# Mutations in a minibinder against a RelE/ParE family toxin

A tryptophan flanked by glutamates marks one edge of the binding site on the target, a type II toxin-antitoxin system RelE/ParE family toxin from Anaerolineae. The starting binder was an 82-residue miniprotein. All structures and binding effects described here were computed, not measured.

Target sequence: MAQEVRSVKYRVVYTPQAEKSLEKLADKAPQIAKDILGKIEWLAEKTDEIHHERLRGHRDFSLHCGQYRILYLWDRKGGKIIIELIGKHDEVYHKLRR

Starting binder: NEEAAEEAARAGRGYFSFEELESFYKEIEREAEKDPAEAKRKANRILEEMRRFGFNTVTVKIVRQILQKMIKQVAARLARRQ

In silico complex, binder last:
Amino acid sequence: MAQEVRSVKYRVVYTPQAEKSLEKLADKAPQIAKDILGKIEWLAEKTDEIHHERLRGHRDFSLHCGQYRILYLWDRKGGKIIIELIGKHDEVYHKLRR
Amino acid sequence: NEEAAEEAARAGRGYFSFEELESFYKEIEREAEKDPAEAKRKANRILEEMRRFGFNTVTVKIVRQILQKMIKQVAARLARRQ
Repeated sequence: MAQEVRSVKYRVVYTPQAEKSLEKLADKAPQIAKDILGKIEWLAEKTDEIHHERLRGHRDFSLHCGQYRILYLWDRKGGKIIIELIGKHDEVYHKLRR
Repeated sequence: NEEAAEEAARAGRGYFSFEELESFYKEIEREAEKDPAEAKRKANRILEEMRRFGFNTVTVKIVRQILQKMIKQVAARLARRQ
């Protein structure tokens, strides 16, 4: 019998933009893409156990992977993590200001 | 059967754990050090297993790209040493 309260693992959904970023990284810097994907899977597994860091003035949450940021929405009721943007710190913040 | 229970839990999740992902990469990289062609075949088998267990299609696609690139890089490195 698994611990019911914590056994739900979140479903990962990628926006087309986030998917494309990962595709480019997998081609040009596969070790970085590997690390980012591993962090996303860790996030989905540990969602209910970790502290989620919200971006100031925004609805998105941020996960760090080296110099990269993974921006996501946390849909508790739907049981999913929506990966919106993946990029270096400056690139991500630049897009958010729009 | 513990193994069957783990496979069922994995299929029910729709995602593999981060430890499983890391294990796949290590296994394929080790195989590529010996035989890149066999590493490609093993990678394709593992990726098909991931699809049969209902893993996210984007995840499977990206893992495939990562593995393909890693195998090519290992093979190129081995060729330069010879």

In the starting model, binder helix 2 lay against target K34, W42 and E45. Helix 4 covered the nonpolar target residues L22, A26, A33 and L37 and reached the acidic E19, E23 and D27. Each variant was made from and compared with the best design so far, called the reference.

(1) K69L replaced a helix 4 lysine that formed a salt bridge with target D27, hydrogen-bonded to its backbone and rested against P30. Introducing it kept the predicted affinity about the same. The leucine retained only packing against D27, suggesting that the lysine's polar contacts contributed little net benefit. The starting design remained the reference.

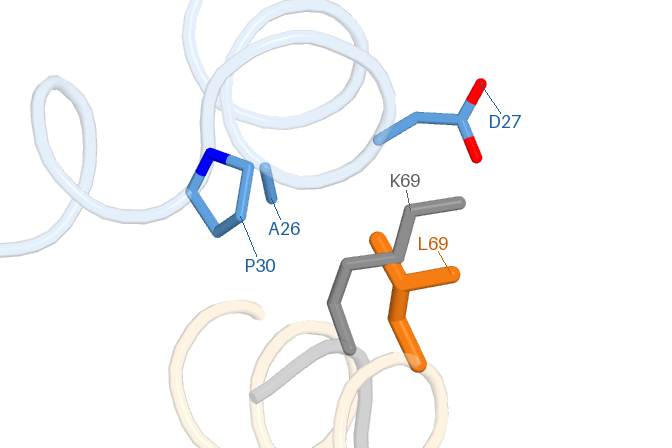
K69L near target A26, D27 and P30, with the old side chain in gray, the new one in orange and target residues in blue. The close-ups each come from a single predicted structure, whose polar contacts are dashed; only those that persist from model to model count as bonds in the text.

(2) E22R/I62F/V63G/K69H altered helices 2 and 4. Binder I62 had packed against target L22, E23 and L37, K69 had paired with D27, and E22 and V63 had grazed K34 and L37, respectively. With these mutations introduced, predicted affinity fell sharply, and the binder could not be placed reliably. Crowding by phenylalanine or helix destabilization by glycine may have contributed, but neither mutation was tested alone.

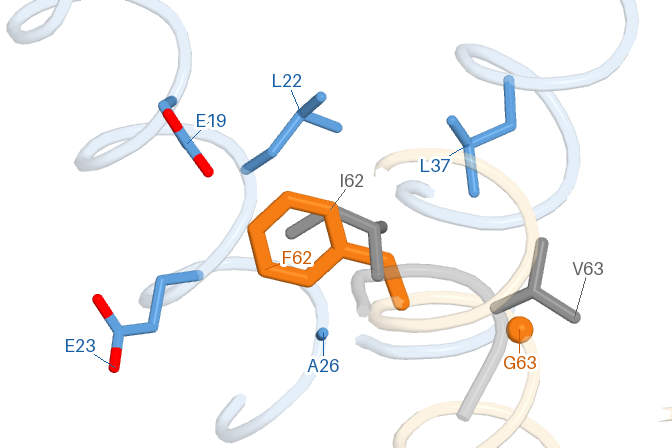
I62F and V63G with target E19, L22, E23, A26 and L37.

(3) F16Y added a hydroxyl to a loop residue in marginal contact with target K9. Modelled affinity afterward was essentially unchanged. The tyrosine remained just as peripheral, which probably left its hydroxyl without a useful partner.

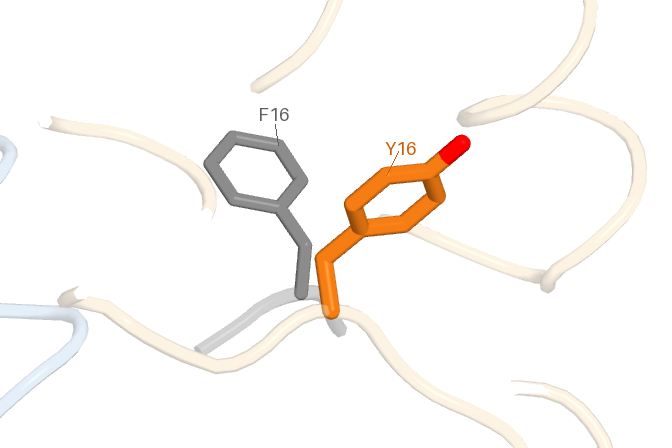
F16Y, with no target residue near enough to be drawn.

(4) T59K lengthened a helix 4 residue that lightly touched target Y14, L37 and E41. Introducing it left the expected affinity about level. The lysine formed a salt bridge with E41 but also approached target K9, so attraction and repulsion may have cancelled.

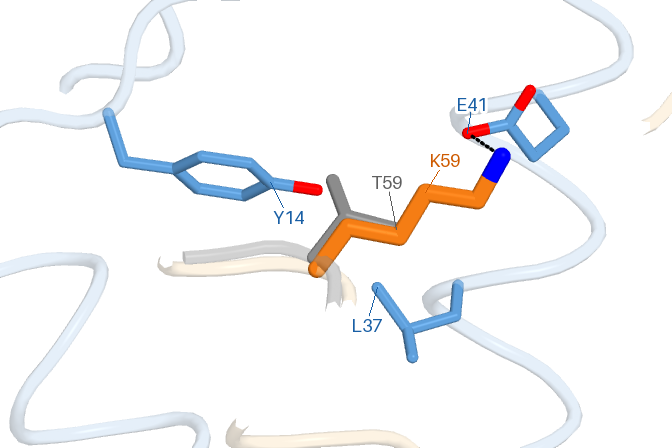
T59K with target Y14, L37 and E41.

(5) Y15L/Y25P/T59V/K61S changed loop residue Y15, which grazed target K9, and helix 2 residue Y25, which lay against K34. In helix 4, it replaced the loosely engaged T59 and also K61, which formed salt bridges with target E19 and E23. With these mutations, predicted affinity fell. Binder P25 still met K34 and V59 packed against Y14, but L15 and S61 had no stable partners. The lost salt bridges and a proline within the helix were both plausible causes.

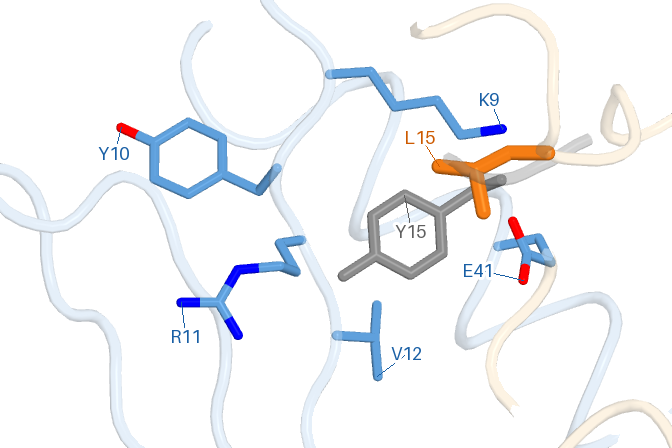
Y15L with target K9, Y10, R11, V12 and E41.

(6) Q65N shortened a helix 4 side chain that rested on target A26. Computed affinity was about the same afterward. The asparagine scarcely reached A26, suggesting that this contact mattered little.

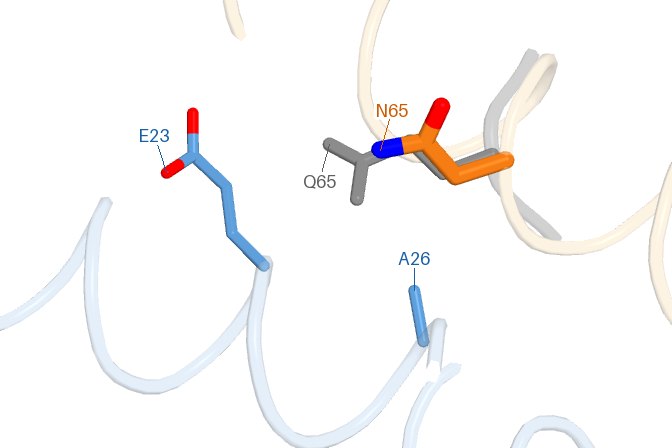
Q65N with target E23 and A26.

(7) I62L, still made from the starting design, moved the branch point of the helix 4 side chain facing target L22, E23 and L37. Introducing it raised the predicted affinity, and this variant became the reference. The leucine touched the same residues, so the contacts did not explain the gain. A closer fit to the nonpolar patch or leucine's greater helix propensity may have been responsible.

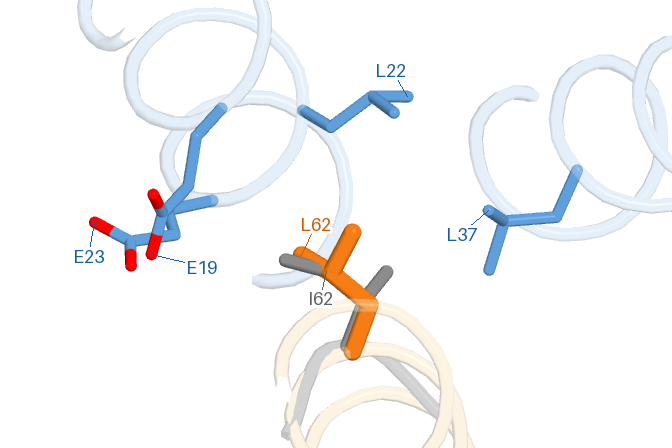
I62L with target E19, L22, E23 and L37.

(8) F18R/N56R/Q65F/I66F spanned the interface. In helix 2, F18 had contacted target E41, W42 and E45, while loop residue N56 had hydrogen-bonded to the backbone of target V12. In helix 4, Q65 had met A26, and I66 had covered A26, A33, K34 and L37. With these mutations, modelled affinity fell. The binder sat differently: R18 had no lasting contact, R56 met target Y14 and paired with E19, F65 lay on P30, and F66 lay on Q31 and K34. The larger rings may not have fitted the original arrangement, although no mutation could be blamed individually.

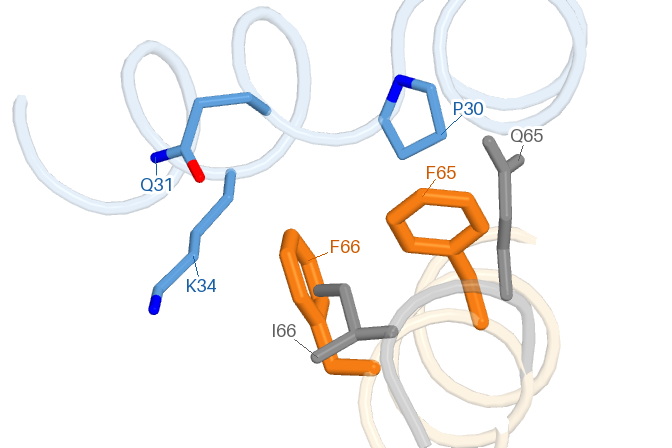
I66F and Q65F with target P30, Q31 and K34, the old binder superimposed on the new pose.

(9) Y15R/F16V/F55L/K69E replaced three aromatic loop residues and the lysine paired with target D27. Binder Y15 had packed against target K9 and E45, while F16 had brushed K9, and F55 had brushed K9 and E41. Predicted affinity was reduced. Binder R15 and L55 made no consistent contact, V16 grazed E45, and E69 kept only P30. Since leucine had been tolerated at position 69, an acid near D27 or the combined loss of aromatic packing seemed a likelier cause than the missing salt bridge.

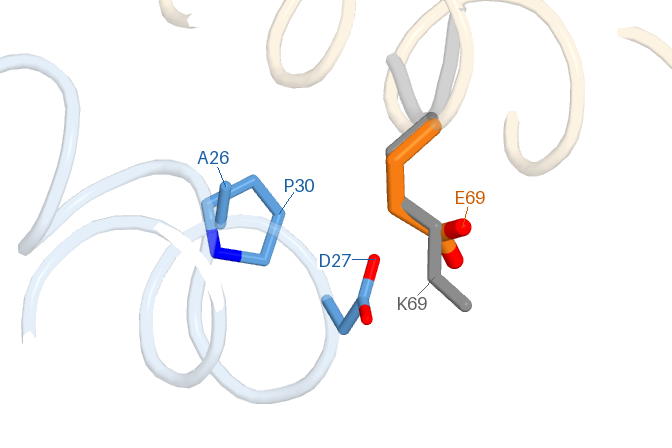
K69E with target A26, D27 and P30.

(10) Y25R/L62K/V63I/Q65M changed the tyrosine against target K34 and three helix 4 residues: L62 against L22, E23 and L37, V63 just within reach of L37, and Q65 against A26. Introducing them greatly lowered the expected affinity, and no reliable binding geometry emerged. The cost of burying lysine's charge between target leucines was a likely cause, though it was not isolated.

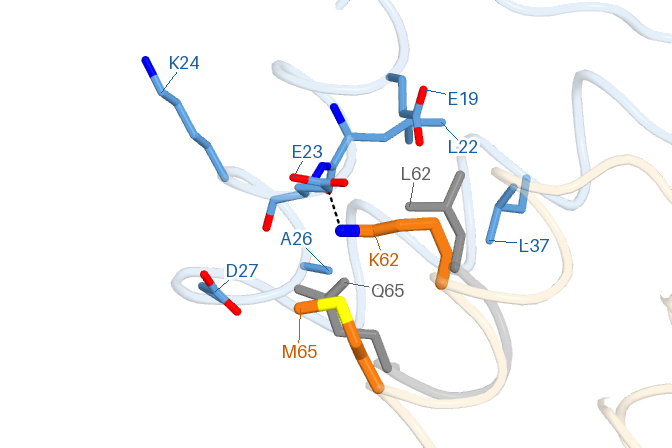
L62K and Q65M with target residues including L22, E23, A26 and L37.

(11) Y15N/F18P/Q65A/K69G put smaller residues at four positions. Binder Y15 had contacted target K9 and E45, F18 had met E41, W42 and E45, Q65 had rested on A26, and K69 had engaged D27 and P30. With these mutations, predicted affinity rose, and the variant, which retained I62L, became the reference. Binder N15 packed against K9 and P18 against W42, while A65 and G69 only skimmed the target. Elsewhere, F16 gained a backbone hydrogen bond to target K9, M70 reached P30, and L62 exchanged E23 for Y14. Smaller side chains may have let the binder settle more favorably, but the gain could be assigned only to the set.

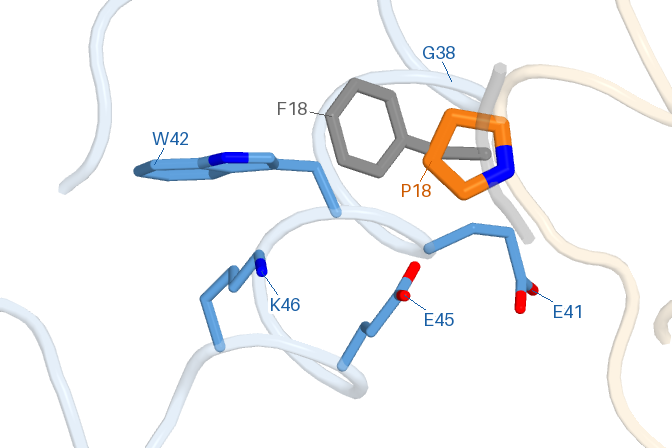
F18P with target G38, E41, W42, E45 and K46.

(12) F16L replaced the loop residue whose backbone now bonded to target K9. Computed affinity was essentially unchanged. The leucine only grazed E41, and both the hydrogen bond and the contact between binder P18 and target W42 disappeared, suggesting that neither was essential.

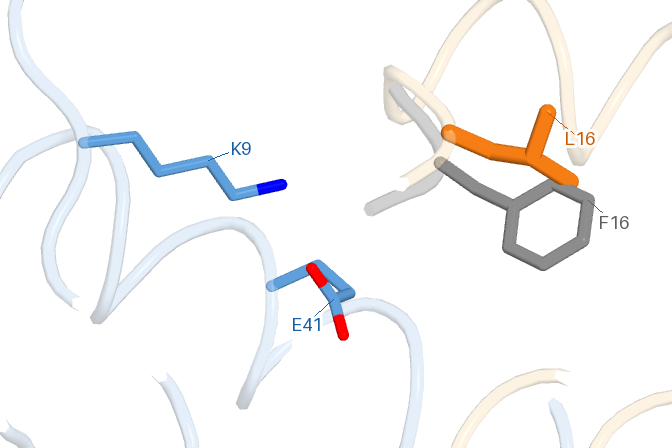
F16L with target K9 and E41.

(13) E22D shortened a helix 2 acid that formed a salt bridge with target K34. Introducing it roughly preserved the predicted affinity. The aspartate made only slight contact with K34, so the bridge, perhaps weakened by competing water, appeared to contribute little.

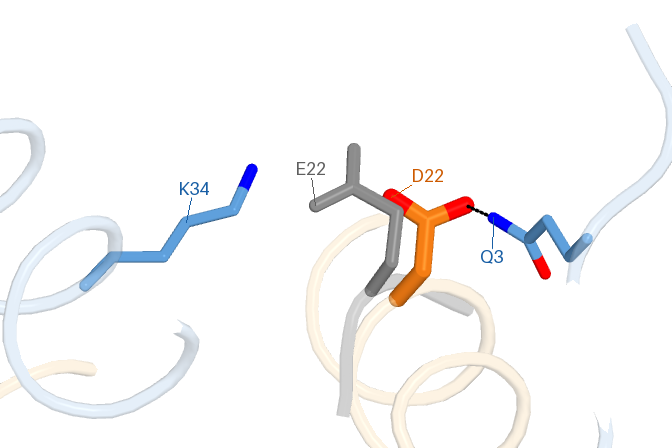
E22D with target Q3 and K34.

(14) V63L enlarged a helix 4 residue at the fringe of target L37. With it introduced, modelled affinity held steady. The leucine packed more fully against L37, while binder F16 lost its backbone bond to target K9. Extra nonpolar bulk here seemed tolerated without clear benefit.

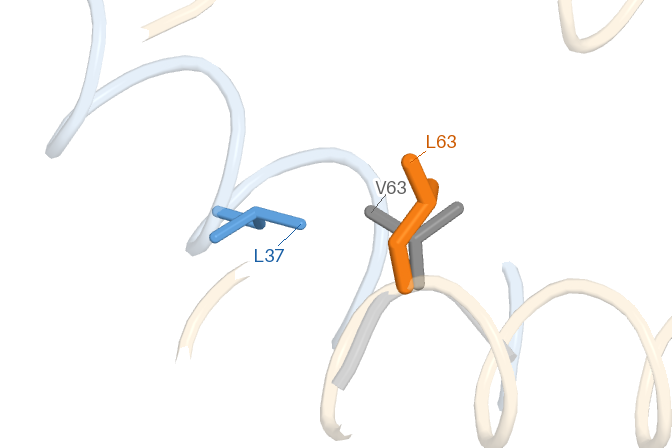
V63L with target L37.

(15) I66Q placed an amide at the helix 4 position that packed against target A33, K34 and L37. Predicted affinity was greatly reduced, and the binder had no dependable placement on the target. The branched hydrocarbon of isoleucine probably suited this largely nonpolar surface, where glutamine would have to shed water without finding good hydrogen-bond partners.

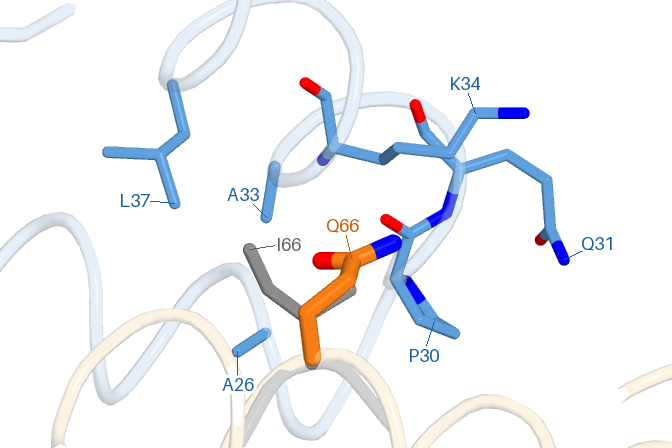
I66Q with target A26, P30, Q31, A33, K34 and L37, the variant superimposed on the earlier design's pose.

(16) P18K replaced the helix 2 proline resting against target W42. Introducing it kept the expected affinity about the same, and the reference was retained. The lysine lay against target G38 instead, suggesting that neither proline nor its contact with the tryptophan was required.

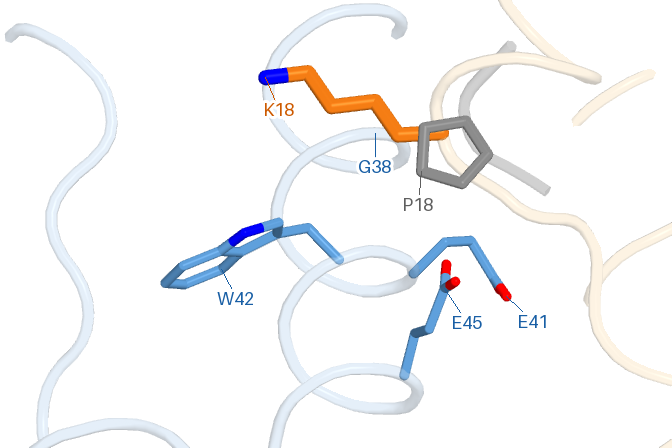
P18K with target G38, E41, W42 and E45.

The best design overall was variant 11, which carried Y15N/F18P/I62L/Q65A/K69G relative to the start. Its predicted binding was far better than that of the starting design, and its interface was modelled with confidence.

Final binder: NEEAAEEAARAGRGNFSPEELESFYKEIEREAEKDPAEAKRKANRILEEMRRFGFNTVTVKLVRAILQGMIKQVAARLARRQ

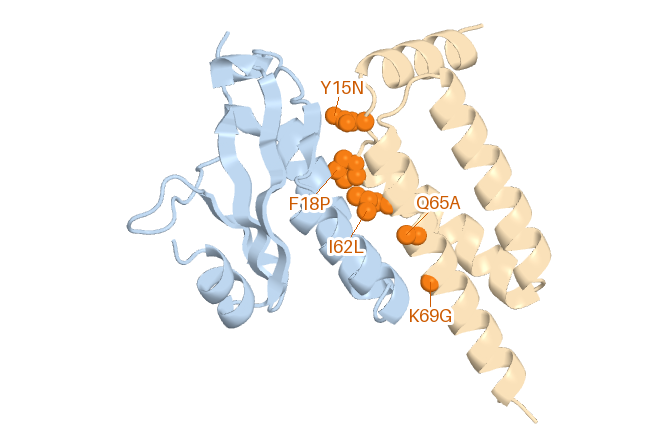
The final complex, with the target in pale blue, the binder in pale orange and side chains that differ from the start as orange spheres.

Against this target, the predictions favored aliphatic side chains at the center of helix 4: leucine at binder position 62 against target Y14, L22 and L37, and isoleucine at 66 against A33, K34 and L37. Single mutations supported both preferences. Around this core, the final binder kept V58 against target Y14 and E19, K61 paired with E19 and E23, N56 bonded to the V12 backbone, and Y25 against K34, although their individual contributions were not tested.

At the rim, the predictions favored smaller residues at binder positions 15, 18, 65 and 69 as a group. Substitutions that added or removed a salt bridge at 22, 59 or 69, or gave up packing on target W42, made little difference on their own. The clearest thing to avoid was a polar residue such as glutamine at 66. Combined mutations also argued, less firmly, against charge or an aromatic ring at 62, an aromatic ring at 66, an acid near target D27, and helix-destabilizing residues at 25 or 63.